Changing a nanobody against an Atribacteria host attachment protein

The target was a host attachment protein from an Atribacteria bacterium, possibly just one domain of it: MEKLFGLWVDHEKAIIVSLIDGSHKVTNVESDIEGRFRLKGGSRSNTPWGIQSATSESKRDFRYIKHLNIYFQHIIDLLKDAKQIYIFGPGEAKFELKKKIEKNNILLDKISDIETTDKLTEPQIVAKVKKYFEEE

The starting binder was this nanobody, numbered sequentially rather than by an antibody scheme: QVQLQESGGGLVQPGGSLRLSCTASESLSGFDIYGWYRQISGKERELVARIIEFLDITDYSDSVKGRFTITRDNTKNTVYLQMNSLKRGDTAVYYCNAVGFGIIPDEEIWGQGTQVTVSS

The site was a helical surface, where the target's I65, L68 and F72 lay among D61, K66, N69, E96 and the lysines K99, K100 and K103, with a loop from W49 to S53 nearby. All structures here were modeled, so every effect on binding is a prediction rather than a measurement. Each variant was made from the best design so far, the working design, and compared with it.

The first variant, F54S in the binder's CDR2, was computed to be strongly unfavorable. F54 had rested against the target's I65, L68, N69, F72 and K100, and with serine the nanobody could not be placed reliably. A small polar side chain presumably left this largely hydrophobic patch unfilled.

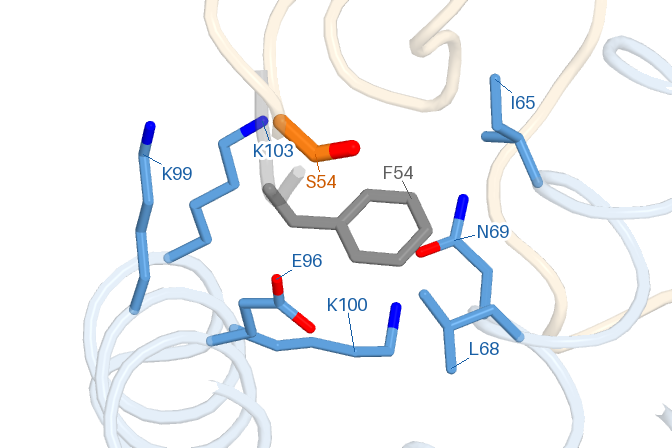
F54S near the target's I65, L68, N69 and K100, with the old side chain gray, the new one orange and target residues blue. Only one of the repeated predictions is pictured each time, with dashes for its possible hydrogen bonds; the text goes by what most predictions agree on, which may be fewer bonds.

D32Y/D56E, in CDR1 and CDR2, was also computed to be highly unfavorable. The binder's D32 had formed a salt bridge with the target's K100, and D56 another with K99. Tyrosine removed one charge and glutamate lengthened the other side chain, but no dependable pose emerged, and neither change could be blamed alone.

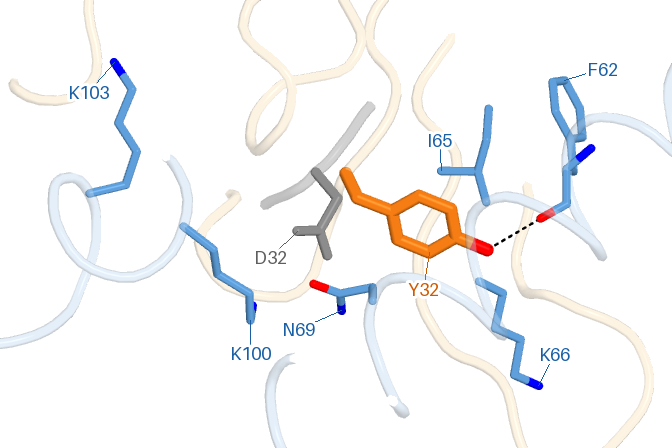
D32Y, shown with the target's I65, N69, K100 and K103.

E53D, in CDR2, made no appreciable computed difference. The shorter acid kept the salt bridge to the target's K103 and added a backbone hydrogen bond to K99 as the pose moved. Either acid apparently served, and the starting design stayed in place.

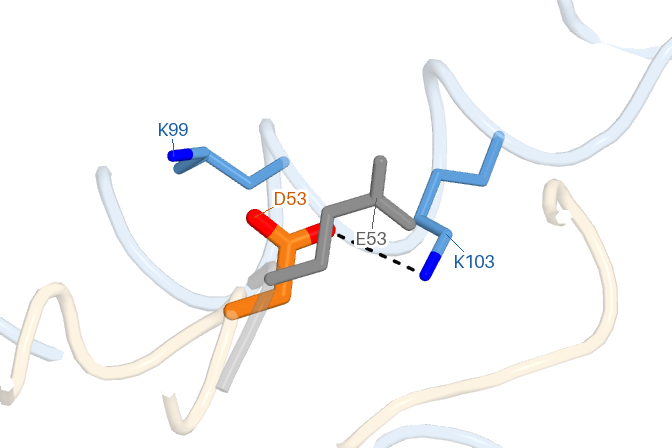
E53D beside the target's K99 and K103.

S29N/I57R was computed to be favorable and became the working design. In CDR1, the binder's position 29 only grazed the target's K103, before and after. In CDR2, I57 had made no lasting contact, whereas arginine formed a salt bridge with the target's D61, already a partner of the binder's R50. That bridge was the likelier source of the gain, though this variant could not separate the changes. The adjusted pose also brought like charges together, the binder's D59 near D61 and its R72 near K103.

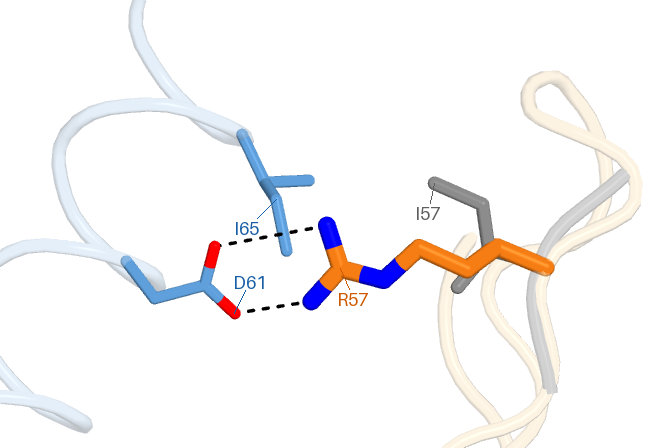
I57R with the target's D61 and I65, the old binder laid onto the new pose.

Tried again on this background, E53D was once more computed to be neutral. The salt bridge to the target's K103 persisted, and new hydrogen bonds from the binder's D32 to N69 and its E46 backbone to S53 brought no net benefit. E53 was retained.

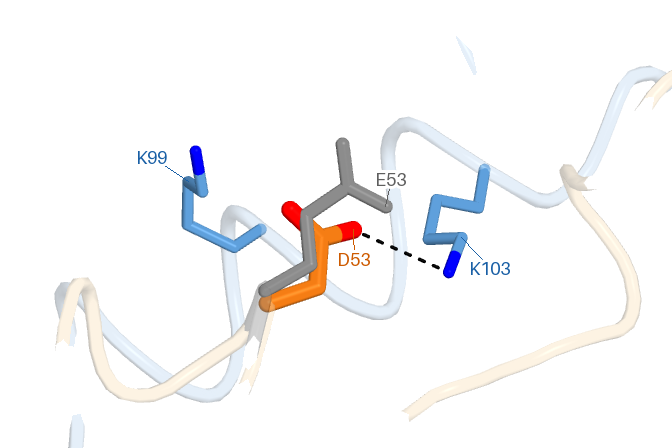
E53D with the target's K99 and K103.

For F101L, in CDR3, the computed effect was favorable. Phenylalanine had lain against the target's K66 and N69; leucine kept N69 and met W49 as the nanobody repositioned. The binder's I33 and V99 also settled against W49, and its E108 hydrogen-bonded to the backbone of the target's G50. The smaller hydrophobic side chain seemed to let the binder gather around this loop, and L101 was carried forward.

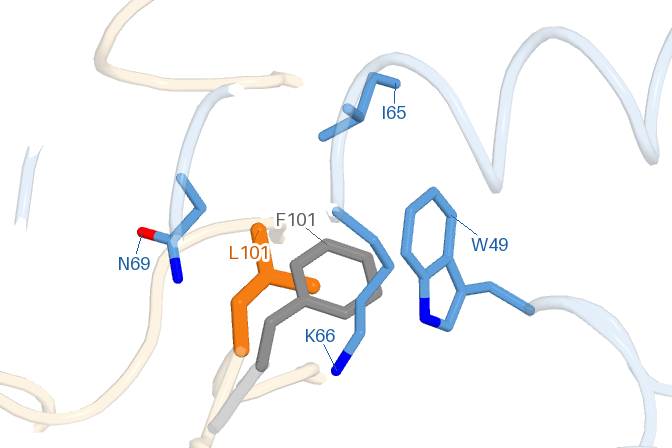
F101L among the target's W49, I65, K66 and N69, the old binder laid onto the new pose.

I52M, in CDR2, was computed to be very unfavorable. Both side chains touched the target's I65. Elsewhere, the binder's W110 left the target's G50, while other contacts formed with F62, I65 and W49. Branched isoleucine may have fitted more snugly than flexible methionine, but the contacts did not explain so large a loss.

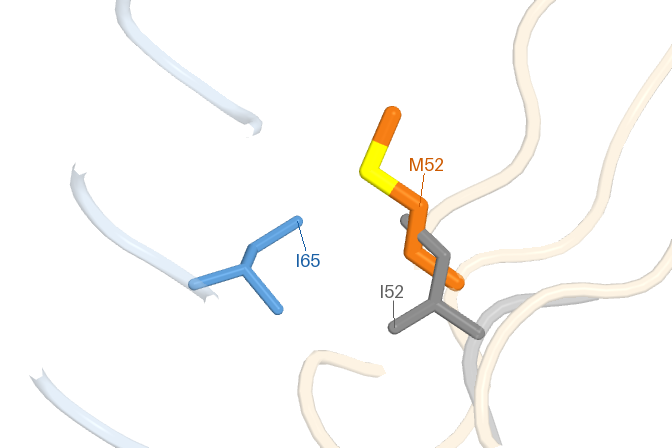
I52M next to the target's I65.

N29H/F54Y likewise had a large unfavorable computed effect. Histidine leaned on the target's K103 and hydrogen-bonded to its backbone, where asparagine had only brushed it. Tyrosine bonded to the backbone of the target's I65 and kept F72 and K100, but gave up phenylalanine's packing on I65, L68 and N69. The binder's Y34 also lost its bond to K103. The new polar contacts apparently did not repay these losses, though each change's share was unclear.

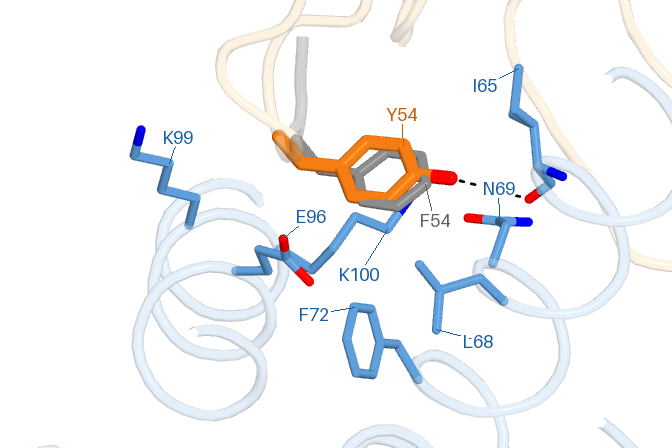
F54Y among the target's I65, L68, N69, F72 and K100.

With F31T, in CDR1, the computed outcome was sharply unfavorable. Both residues hydrogen-bonded to the target's K103 through their backbone. However, the pose moved, separating the binder's I33 from W49, its Y34 from K103 and its Y37 from G50. The phenyl ring may have supported the shape of CDR1 without itself touching the target.

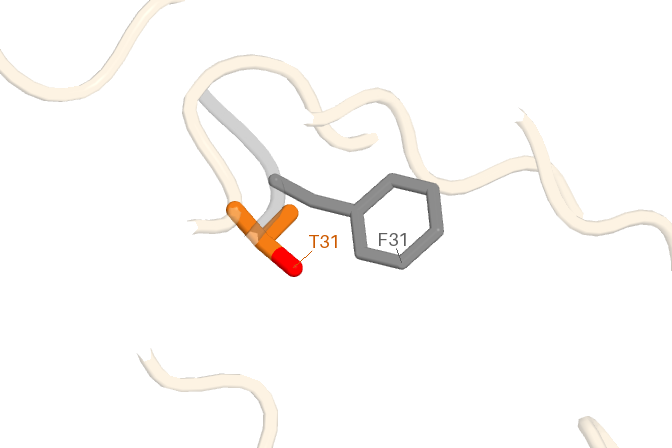
F31T, with no target residue close enough to be drawn.

D56N/V99I was computed to leave binding about the same and was not kept. Asparagine gave up the salt bridge to the target's K99. In CDR3, isoleucine lay against the target's P48 and I51 instead of W49, which also lost the binder's I33 and L101 but gained R45. Either the K99 bridge mattered little or the rearranged packing made up for it.

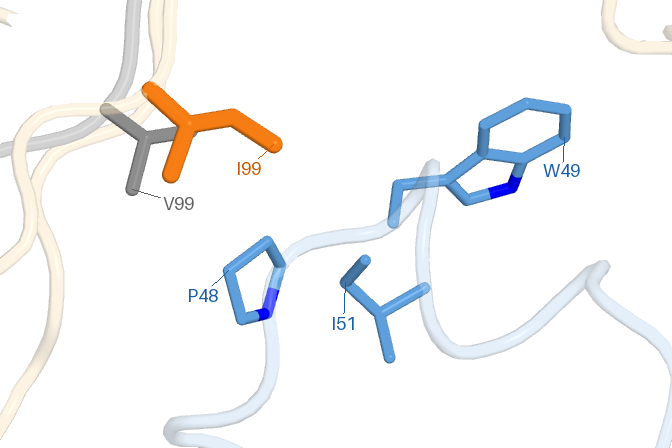
V99I with the target's P48, W49 and I51.

R57L was computed to be strongly unfavorable. Leucine could not replace the salt bridge to the target's D61 and found no stable partner. The pose changed, and the binder's I33, V99 and Y37 came away from W49 and G50. This single change supported the idea that arginine had driven the earlier gain, perhaps by steadying the whole orientation.

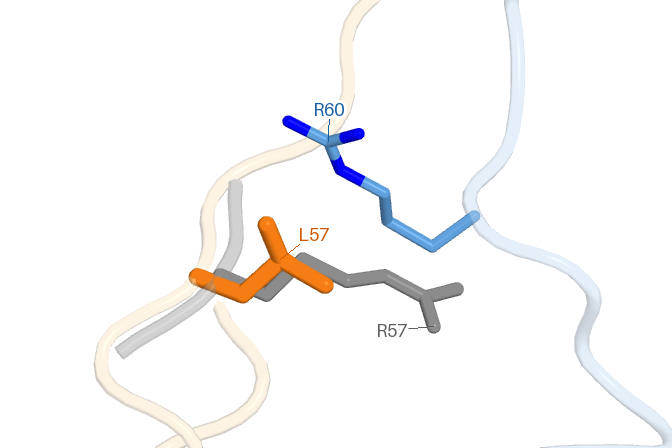
R57L near the target's R60, the old binder laid onto the new pose.

P105Q, in CDR3, was computed to be favorable and joined the working design. Neither proline nor glutamine made lasting contact with the target, so the benefit was probably indirect. The binder's G102 backbone now hydrogen-bonded to N69, its I103 reached Q73, and its framework R45 bonded to the G50 backbone, while F54 let go of N69. Removing proline's backbone constraint may have allowed CDR3 to settle more closely.

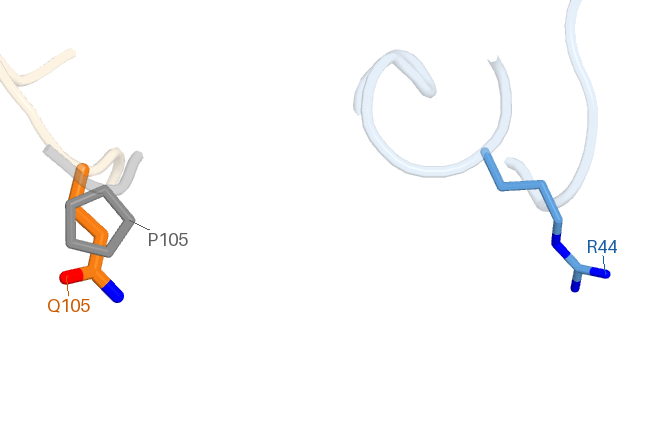
P105Q with the target's R44.

F54Y, this time alone, was computed to be unfavorable. Tyrosine kept the target's L68, F72 and K100, but again exchanged packing on I65 for a hydrogen bond to its backbone. A hydroxyl is costly to bury, and together with the serine result this suggested that the patch preferred a large, wholly nonpolar side chain.

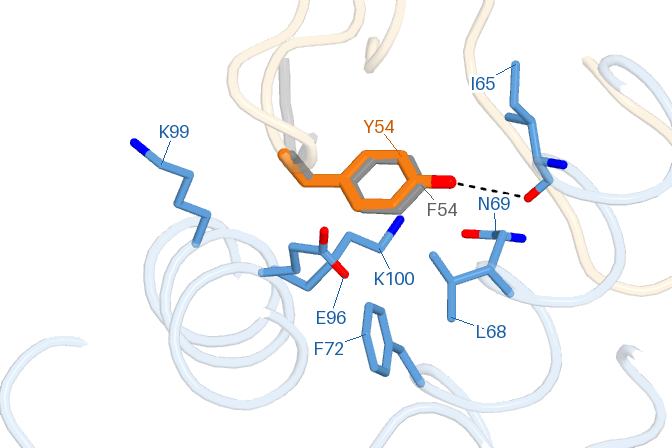
F54Y with the target's I65, L68, F72 and K100.

The computed effect of R57E/L101S was heavily unfavorable. Reversing the charge at the binder's position 57 traded the salt bridge with the target's D61 for one with R60. Serine left W49 and N69 for Q73, and in the displaced pose the binder's I33 and Y37 lost contacts with W49 too. Both changes undid interactions that had accompanied earlier gains, so either could have been responsible.

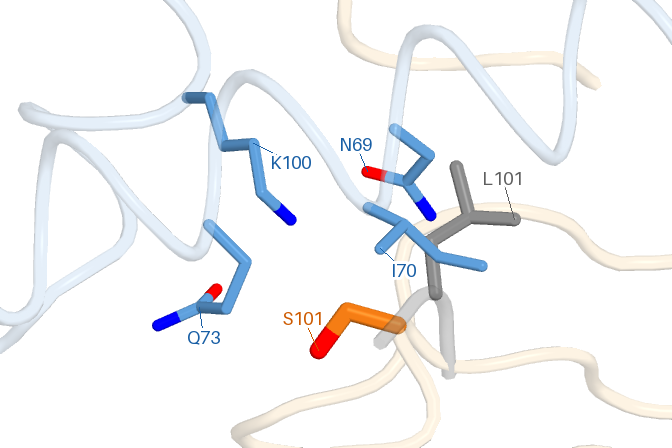
L101S with the target's N69, I70, Q73 and K100, the old binder laid onto the new pose.

I104L/D106N, both in CDR3, was computed to be unfavorable. Leucine just reached the target's K66, where isoleucine had had no regular partner. D106 had lain against K66, formed a salt bridge with it and hydrogen-bonded to W49; asparagine offered only a hydrogen bond to K66. The binder's Y37, R45 and L101 also lost contacts with the W49 loop. The missing charge was the likelier cause, although it was not tested alone.

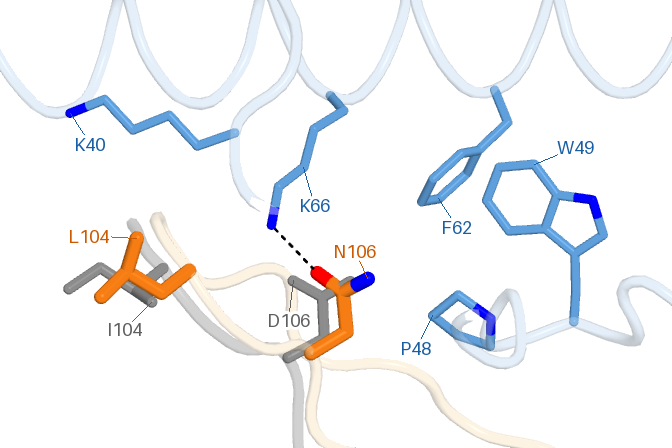
I104L/D106N with the target's P48, W49, F62 and K66.

L101W was computed to be deeply unfavorable. Tryptophan spread across the target's F62, I65, K66 and N69, much as the original phenylalanine had, but abandoned W49. The pose shifted, and the binder's I33, Y37 and R45 lost contacts with that loop. The bulky ring seemed to gain the helix at the loop's expense.

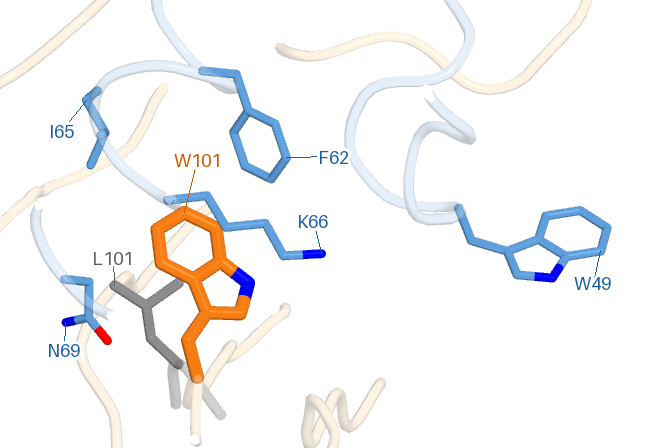
L101W among the target's W49, F62, I65, K66 and N69.

I104A was computed to have little effect, and the working design stood. Isoleucine had made no consistent contact, and alanine only skimmed the target's S43. The binder's D106 gained packing on W49 while its R45 lost the bond to G50. This side chain apparently contributed little.

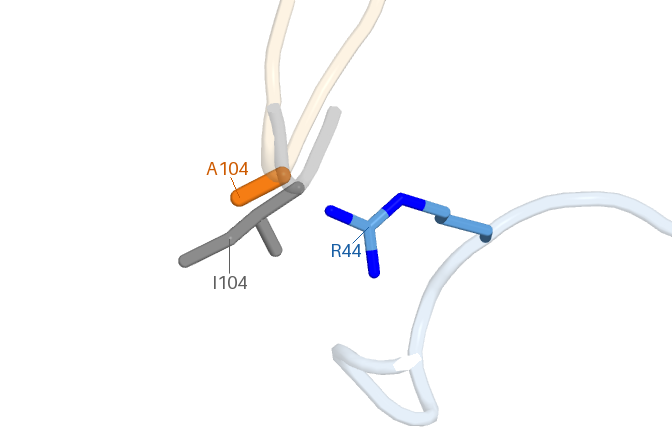
I104A with the target's R44.

The best design overall carried S29N/I57R/F101L/P105Q. Its interface was modeled with confidence, and it was computed to be far more favorable than the start: QVQLQESGGGLVQPGGSLRLSCTASESLNGFDIYGWYRQISGKERELVARIIEFLDRTDYSDSVKGRFTITRDNTKNTVYLQMNSLKRGDTAVYYCNAVGLGIIQDEEIWGQGTQVTVSS

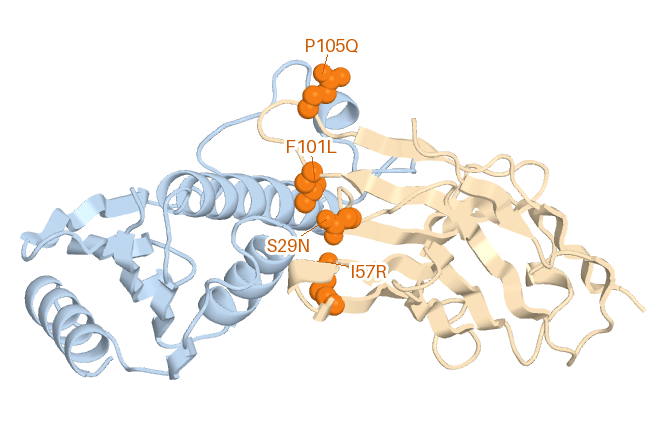
The whole final complex, with the target pale blue, the binder pale orange and the side chains that differ from the start as orange spheres.

The predictions favored a binder that covered the helices and held the neighboring loop as well. On the helices, they called for phenylalanine at binder position 54 against the target's I65, L68, F72 and K100. At 101, they preferred a medium-sized hydrophobic leucine touching W49 and N69, with the binder's I33, Y37, V99 and W110 also resting on the target's W49 or G50.

Around this core, the predictions favored complementary charges: arginine at binder position 57, joining R50 opposite the target's D61, and probably aspartate at 106 opposite K66. Either acid at 53 suited K103. The binder's D32 paired with K100, though its importance was never isolated. Glutamine was preferred to proline at 105, apparently for the sake of CDR3's shape, while 104 tolerated alanine.

The predictions argued against serine or tyrosine at binder position 54, losing the positive charge at 57, tryptophan at 101, threonine at 31 and methionine at 52. An extra hydrogen bond or broader packing was no guarantee of a computed gain, especially when the binder lost its hold on the target's W49 loop.